The target is a DUF6922 domain-containing protein from the Microgenomates group.

Target sequence: MAKLPSFLKRYFWDVKFSNLDSKKRSTYIIERLLELGNINALHWVFKKYPQTTIKQIICQSPALSKKTANFWSLILDIPKNQIRCLQPDFQKIHKAIWPY

Starting antibody Fv, numbered sequentially along each chain: VH: EVQLQQSGAELVKPGASVKLSCTASGFSITNVYMHWVKQRPEQGLEWIGRILALVNNVKYDPKFQGKATITADTSSNTAYLQLSSLTSEDTAVYYCARTGGEFYWGQGTTLTVSS VL: DIVLTQSQKFMSTSVGDRVSVTCKASQNVYAYVAWYQQKPGQSPKALIYSASTRQSGVPDRFTGSGSGTDFTLTISNVQSEDLAEYFCQQSWGDLSTFGGGTKLEIK

Predicted starting complex, target first:
């Protein structure tokens, strides 16, 4: 239904790109593109999704690297104490459950 | 030192357009939100919109859709506010401001729309 | 639209007092609130961002508190130079909004 533009295909090597729904898979898409996207991909993300959705995903994501979470927290003025993956004990619990 | 230097006062006729500028020093406008704010006497502060130049993302308050155009030139480290189809209601002081970490305001630009 | 209401338009106090300026949001804005001071004839100056983080160079007698919908700027040991209008702003969503302002008069 809500398909992604073809120039984003290179970021989604692990799924069938034509099956991605920008509404139903928004968390996955936003996480991937905030982590790996170039300027054009990021432009699309910020145009496509509300800032509230992007902020909430950054706060709740277990998948973002600490570098990416810190970068966007500064730009979007997200208080770091609200970001799950930046809390002191997160990495120990996450590594035990999700190897790599 | 962080500074936002805005362009000088403007006196323009109704129906014209004007482009106001805000030049940053001490930081790059690329990775911060740059905002524009209108202030008329007795009416407080009205948020016009903002730009994140890194990803070329611009948002406007609906009251300013079609009136305001916000752009940025990262090579000159300058944000712009263009106002079209000017009327007396556009007479105000216009501020630029930065968010993203600490918050800073420019000195303001007075726009007078008069026949 | 997220409306910010500063219920008191005017407040009067004396040097040395403690005053609180309130700001109520029409919906949850989490901690995405800033406070500004605007003295007569000047541009606004940032005091607080992220609800409670003080801007560099702002005296520690200015403190911000609250989250969600109810926010407060507290000025302890009020000084004569605190004569100003104080505004709150929210930046949670794509559209930002300001409160209507609170004018503080000091004797």
């Amino acid at each position: 239904m809500a398909k992604l533009p073809s120039f984003l295909k290179r970021y989604f090597w692990d799924v069938k790109f034509s099956n991605l729904d920008s509404k139903k898979r928004s968390t996955y898409i936003i996480e991937r593109l905030l982590e790996l996207g170039n300027i054009n991909a990021l432009h699309w993300v910020f145009k496509k999704y509300p800032q509230t959705t992007i902020k909430q995903i950054i706060c709740q994501s277990p998948a973002l690297s600490k570098k990416t979470a810190n970068f966007w927290s500064l730009i979007l003025d997200i208080p770091k104490n609200q970001i799950r993956c930046l809390q002191p004990d997160f990495q120990k619990i996450h590594k035990a459950i999700w190897p790599y | 030192e962080v500074q936002l230097q805005q362009s000088g006062a403007e006196l323009v006729k109704p129906g014209a357009s004007v482009k106001l500028s805000c030049t940053a020093s001490g930081f790059s406008i690329t990775n911060v939100y740059m905002h524009w704010v209108k202030q008329r006497p007795e009416q407080g502060l009205e948020w016009i919109g903002r730009i994140l130049a890194l990803v070329n993302n611009v948002k406007y308050d609906p009251k300013f859709q079609g009136k305001a155009t916000i752009t940025a030139d990262t090579s000159s480290n300058t944000a712009y506010l263009q106002l079209s189809s000017l009327t007396s209601e556009d007479t105000a002081v216009y501020y630029c401001a930065r968010t993203g970490g600490e918050f800073y305001w420019g000195q303001g630009t007075t726009l007078t729309v008069s026949s | 639209d997220i409306v910010l209401t500063q219920s008191q338009k005017f407040m009067s106090t004396s040097v040395g007092d403690r005053v609180s300026v309130t700001c109520k949001a029409s919906q949850n804005v989490y901690a995405y609130v800033a406070w500004y001071q605007q003295k007569p004839g000047q541009s606004p100056k940032a005091l607080i961002y992220s609800a409670s983080t003080r801007q560099s160079g702002v005296p520690d007698r200015f403190t911000g508190s609250g989250s969600g919908t109810d926010f407060t700027l507290t000025i302890s040991n009020v000084q004569s130079e605190d004569l100003a209008e104080y505004f709150c702003q929210q930046s949670w969503g794509d559209l930002s909004t300001f409160g209507g302002g609170t004018k503080l008069e000091i004797k």

All structures here are computer models, and every effect on binding is predicted from them rather than measured.

## Trial 1: Light-chain 91 and 92

How would you characterise the binding outcome of light-chain S91E with W92F? Predicted binding is severely impaired, and the starting design remains the parent sequence.

In the parent's CDR-L3, Ser91 and Trp92 make backbone hydrogen bonds to target Lys55, and Trp92 rests against target Thr52, Lys55 and Gln56. The variant cannot be placed reliably. A smaller ring or an added charge could be responsible.

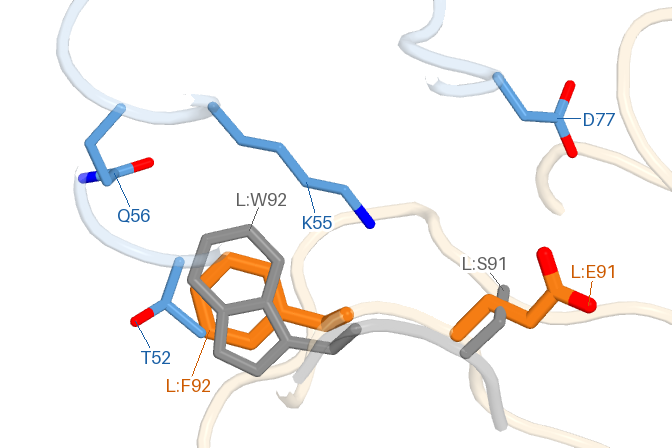
Light-chain S91E and W92F with target Thr52, Lys55, Gln56 and Asp77, showing old side chains in gray, new ones in orange and target residues in blue. Throughout, dashed lines are the polar contacts of just the one model drawn; a bond that most other predictions lack is treated as absent in the text.

## Trial 2: Heavy-chain 55 and 101

Do heavy-chain V55M and G101R leave binding intact? No, they are predicted to impair it, and the parent stays.

Val55 in CDR-H2 sits against target Leu42 and Phe46, with a backbone hydrogen bond to His43. Methionine reaches further, to target Ile39 and Trp72, but loses that bond, while heavy-chain Leu54 leaves target Phe71 and Trp72. In CDR-H3, Arg101 touches target Leu74 but gives up glycine's backbone bond to Asp77 and brings positive charge near Lys80. Either change could be costly.

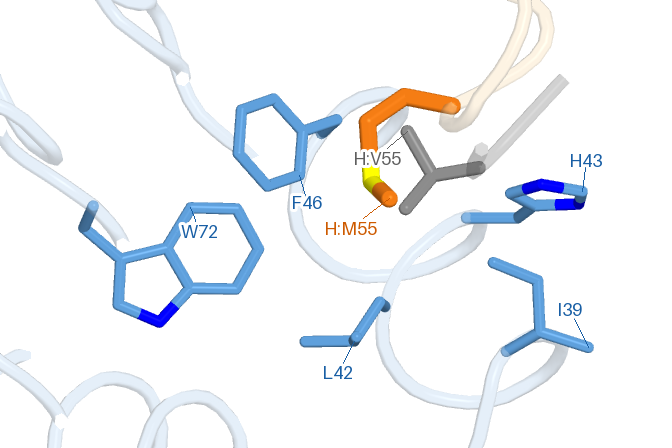
Heavy-chain V55M with target Ile39, Leu42, His43, Phe46 and Trp72.

## Trial 3: Heavy-chain 31 and 55

Is it true that heavy-chain N31M with V55M would leave binding unaffected? No, predicted binding drops sharply, so neither is kept.

Asn31 in CDR-H1 only grazes target Ile75, whereas Val55 is seated in the interface. With methionine at both positions, no dependable arrangement emerges, and the contacts cannot explain the drop.

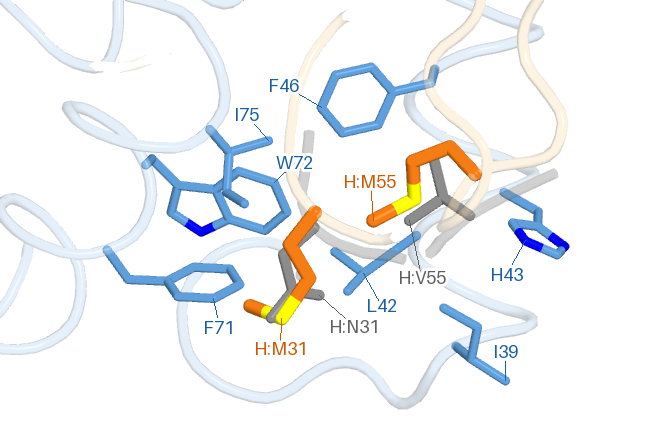
Heavy-chain N31M and V55M with target Ile39, Leu42, His43, Phe46, Phe71, Trp72 and Ile75.

## Trial 4: Heavy-chain 55

What is the binding outcome of heavy-chain V55Y? Binding is predicted to be much weaker, and valine stays.

This change alone leaves the antibody's position uncertain. The space valine occupies beside target Leu42 and Phe46 is probably too tight for an aromatic ring.

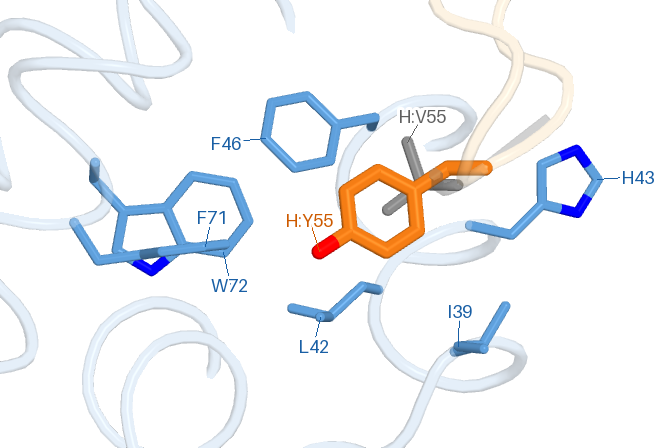
Heavy-chain V55Y with target Ile39, Leu42, His43, Phe46, Phe71 and Trp72.

## Trial 5: Heavy-chain 55 again

Does heavy-chain V55P leave binding intact? No, it greatly impairs predicted binding and is discarded.

Again the complex cannot be modelled with confidence. Proline is close to valine in size, but it restricts the backbone and lacks an amide hydrogen, which may disturb the loop's bond to target His43.

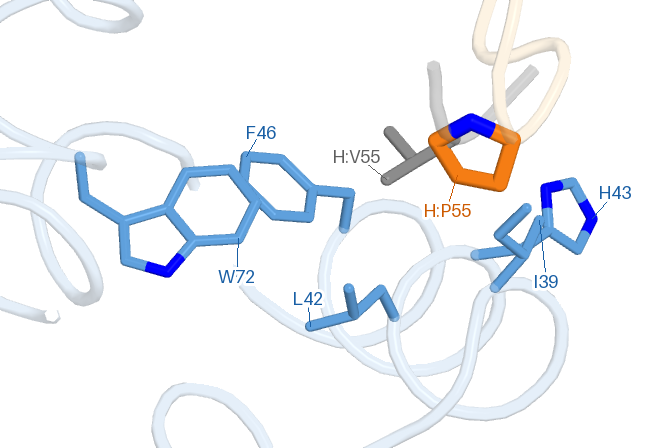
Heavy-chain V55P, overlaid on the parent's pose, with target Ile39, Leu42, His43, Phe46 and Trp72.

## Trial 6: Light-chain 93

Is it true that light-chain G93T would leave binding unaffected? No, predicted binding rises, and this variant becomes the parent sequence.

Threonine keeps glycine's backbone hydrogen bond to target Gln51 and adds contact with Thr52. Light-chain Ser91 and Trp92 also gain backbone bonds to target Gln51, suggesting that the less flexible residue steadies CDR-L3 in a useful shape.

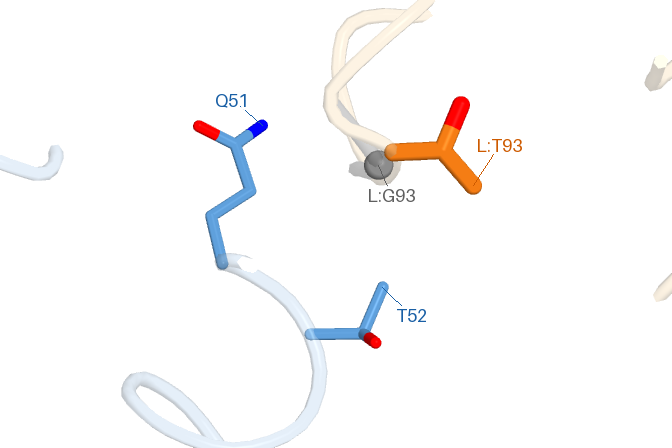
Light-chain G93T with target Gln51 and Thr52.

## Trial 7: Heavy-chain 33 and 101

How would you characterise the outcome of heavy-chain Y33F with G101I? Predicted binding is heavily impaired, and the parent stands.

In CDR-H1, Phe33 still lies against target Leu76 but lacks tyrosine's hydrogen bond to Gln51. Ile101 loses the backbone bond to target Asp77 and merely brushes Leu74. Light-chain Trp92 also loses its bond to target Gln51. This trial cannot apportion the cost.

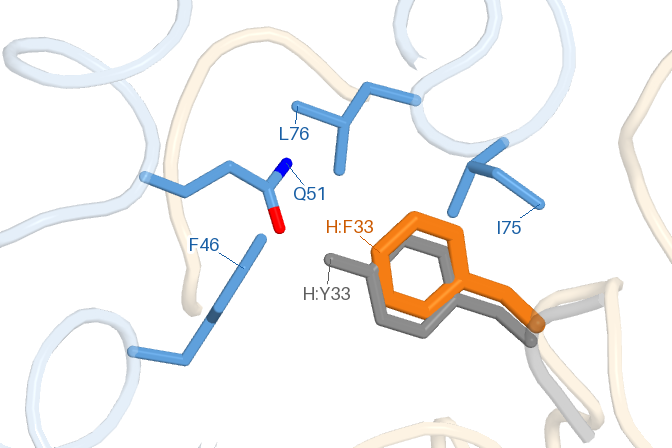
Heavy-chain Y33F with target Phe46, Gln51, Ile75 and Leu76.

## Trial 8: Heavy-chain 52 and 101, light-chain 94

Do heavy-chain L52E and G101D, with light-chain D94K, leave binding intact? No, predicted binding is far poorer, and none is retained.

The variant has no trustworthy placement. Glu52 puts charge where leucine met hydrophobic target Ile75, Asp101 risks repelling target Asp77, and Lys94 replaces an aspartate bonded to the backbone of target Gln51. Any of these might contribute.

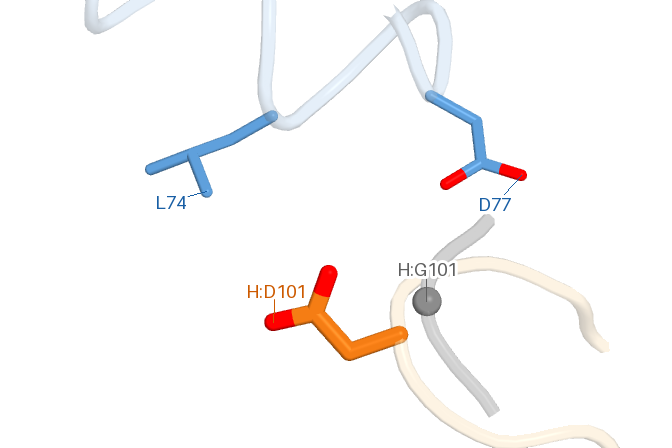
Heavy-chain G101D, overlaid on the parent's pose, with target Leu74 and Asp77.

## Trial 9: Heavy-chain 33 and light-chain 32

Is it true that heavy-chain Y33F with light-chain Y32F would leave binding unaffected? No, binding is predicted to rise, and both enter the parent sequence.

Heavy-chain Phe33 gives up the bond to target Gln51 but now meets Ile75 as well as Leu76. In CDR-L1, Phe32 keeps target Lys55 and trades Pro79 for Asp77 and Ile78. Heavy-chain Gly101 gains a bond between its backbone and that of target Leu74, although light-chain Trp92 loses its bond to Gln51.

Removing the hydroxyls may let the rings settle against hydrophobic surface. Since Y33F is tolerated here, G101I looks the likelier problem in trial 7.

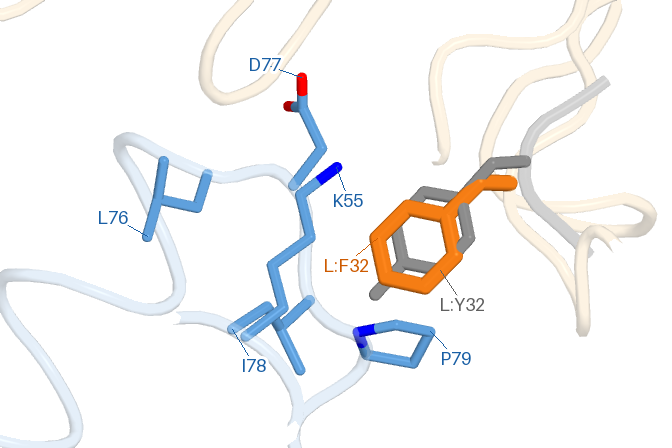
Light-chain Y32F with target Lys55, Leu76, Asp77, Ile78 and Pro79.

## Trial 10: Heavy-chain 33 and 56

What is the binding outcome of heavy-chain F33N with N56D? Predicted binding is much worse, so the parent is unchanged.

Asn33 bonds to the backbone of target Ile75 but surrenders the ring's contact with Ile75 and Leu76. Asp56 in CDR-H2 touches target His43 without asparagine's backbone bond. Heavy-chain Arg50, Leu54 and Gly101 lose their links to target Gln51, Trp72 and Leu74, respectively. New light-chain contacts with target Pro79 apparently do not compensate.

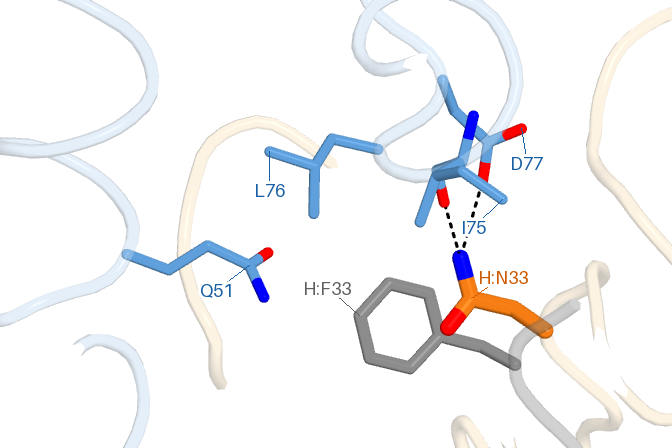
Heavy-chain F33N with target Gln51, Ile75, Leu76 and Asp77.

## Trial 11: Heavy-chain 56 and 57, light-chain 31

Do heavy-chain N56D and N57V, with light-chain A31V, leave binding intact? Yes, and they are predicted to improve it, so all three join the parent sequence.

Asp56 here keeps the backbone bond to target His43. Val57 exchanges asparagine's bond to the backbone of target Phe46 for broader contact with His43, Phe46 and Lys47. Light-chain Val31 reaches target Pro79, where alanine had no consistent contact. Light-chain Ser50 also meets Pro79 and bonds to the backbone of target Asp77, while Trp92 regains its bond to Gln51.

Added nonpolar contact plausibly helps, though no change is isolated. Tolerance of N56D here points to F33N as the main problem in trial 10.

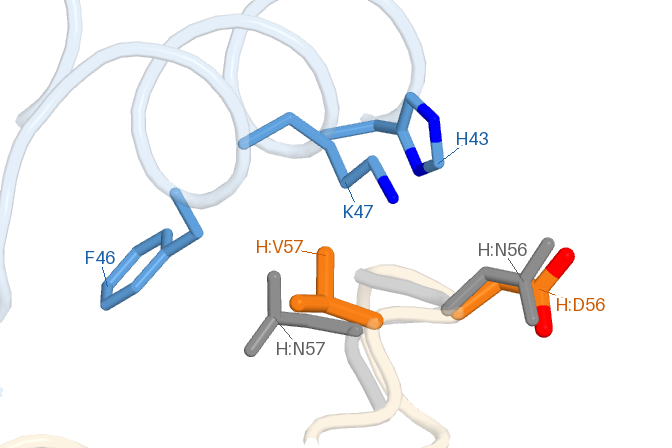
Heavy-chain N56D and N57V with target His43, Phe46 and Lys47.

## Trial 12: Heavy-chain 31, 101 and 103

Is it true that heavy-chain N31T, G101S and F103W would leave binding unaffected? No, predicted binding drops, and they are set aside.

Thr31 gains firmer contact with target Ile75, and Trp103 adds a hydrogen bond to Asp77, which phenylalanine only leaned against. However, Ser101 loses glycine's backbone bonds to target Leu74 and Asp77. Heavy-chain Phe33 leaves target Ile75, and light-chain Ser50 loses its bond to Asp77. Even a small side chain at 101 may disrupt this close approach.

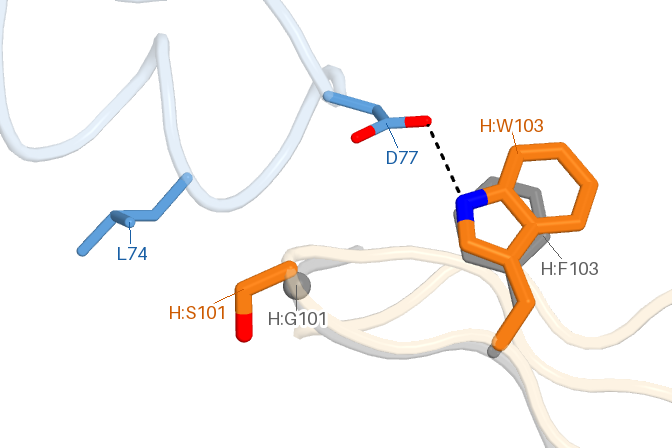
Heavy-chain G101S and F103W with target Leu74 and Asp77.

## Trial 13: Heavy-chain 55 and light-chain 93

How would you characterise the outcome of heavy-chain V55I with light-chain T93A? Predicted binding is essentially unchanged, and the parent stays.

Isoleucine, branched like valine, preserves the contacts with target Leu42, Phe46 and His43. Ala93 keeps the backbone bond to target Gln51 but no longer reaches Thr52. Heavy-chain Lys59 gains a bond to the backbone of target Phe46, while Leu54 and Gly101 lose their links to target Trp72 and Leu74. Gains and losses may cancel.

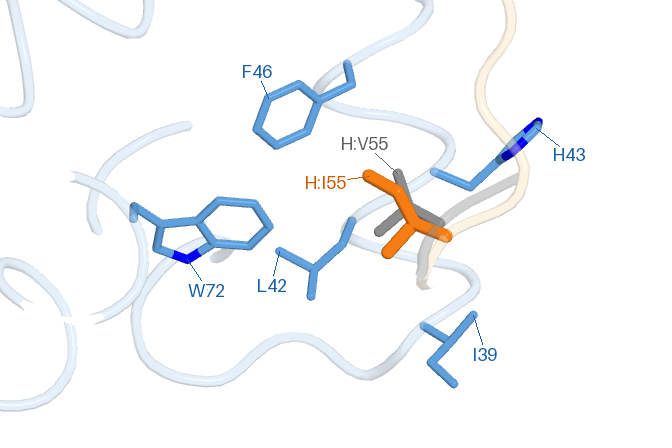
Heavy-chain V55I with target Ile39, Leu42, His43, Phe46 and Trp72.

## Trial 14: Heavy-chain 100, light-chain 92 and 94

Do heavy-chain G100W and light-chain W92L and D94N leave binding intact? No, they are predicted to impair it severely, and none is kept.

Modelling yields no reliable complex. Trp100 adds bulk where glycine's backbone bonded to target Asp77, Leu92 removes the broad ring against target Thr52, Lys55 and Gln56, and Asn94 neutralises the aspartate beside target Gln51. Their effects cannot be separated.

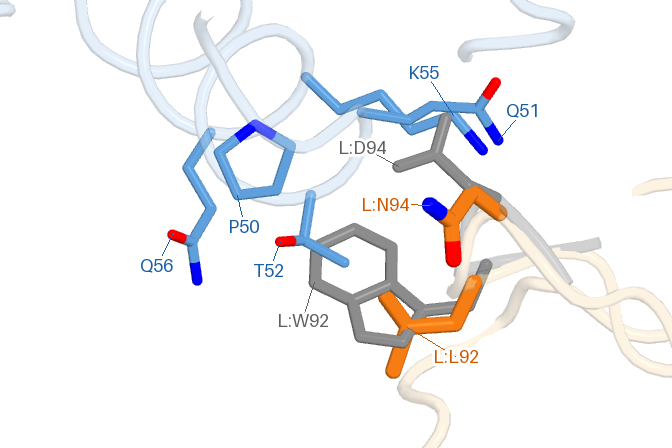
Light-chain W92L and D94N, overlaid on the parent's pose, with target Pro50, Gln51, Thr52, Lys55 and Gln56.

## Trial 15: Heavy-chain 100

Is it true that heavy-chain G100P would leave binding unaffected? No, predicted binding falls steeply, and glycine stays.

Proline touches target Leu74, Ile75 and Asp77 but loses the backbone bond to Asp77. Heavy-chain Gly101 loses its bond to target Leu74, and heavy-chain Phe103 and light-chain Ser50 both let go of Asp77. Proline's rigidity and missing amide hydrogen probably cost more than its new contacts provide.

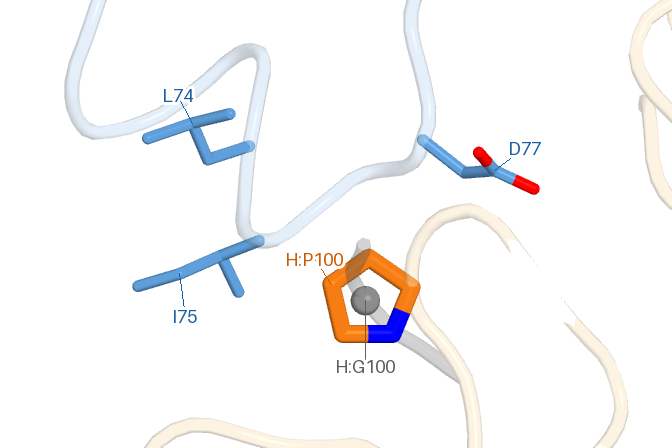
Heavy-chain G100P with target Leu74, Ile75 and Asp77.

## What this target wants

The best design comes from trial 11 and carries heavy-chain Y33F, N56D and N57V with light-chain A31V, Y32F and G93T. Its interface is modelled confidently, and its predicted binding is far better than the starting design's.

Final sequence: VH: EVQLQQSGAELVKPGASVKLSCTASGFSITNVFMHWVKQRPEQGLEWIGRILALVDVVKYDPKFQGKATITADTSSNTAYLQLSSLTSEDTAVYYCARTGGEFYWGQGTTLTVSS VL: DIVLTQSQKFMSTSVGDRVSVTCKASQNVYVFVAWYQQKPGQSPKALIYSASTRQSGVPDRFTGSGSGTDFTLTISNVQSEDLAEYFCQQSWTDLSTFGGGTKLEIK

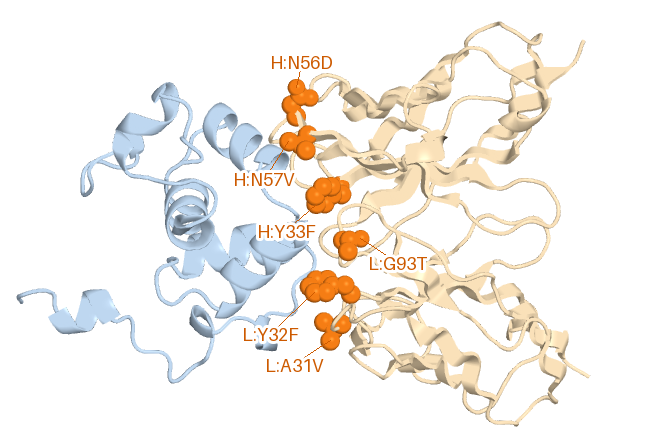
The final complex, with the target in pale blue, the antibody in pale orange and side chains that differ from the start as orange spheres.

The predictions favor hydrophobic heavy-chain residues along the target's helices: Phe33 and Leu52 at target Ile75, Leu54 at Phe71 and Trp72, and valines 55 and 57 around Phe46. Position 55 suits a compact, branched side chain, with isoleucine apparently tolerated. Glycines at heavy-chain 100 and 101 let the backbone bond to target Asp77 and Leu74.

On the light chain, the predictions favor nonpolar Val31 and Phe32 beside target Pro79 and Ile78, Trp92 against target Thr52, Lys55 and Gln56, and a small side chain such as threonine at 93. Hydrogen bonds from light-chain 91 to 94 and heavy-chain Arg50 hold target Gln51.

The clearest changes to avoid are tyrosine or proline at heavy-chain 55 and proline at 100. Replacing heavy-chain Gly101 or light-chain Trp92, or putting asparagine at heavy-chain 33, also looks unfavorable, although these were tried only alongside other changes. Overall, the predictions favor added contact that preserves the backbone hydrogen bonds.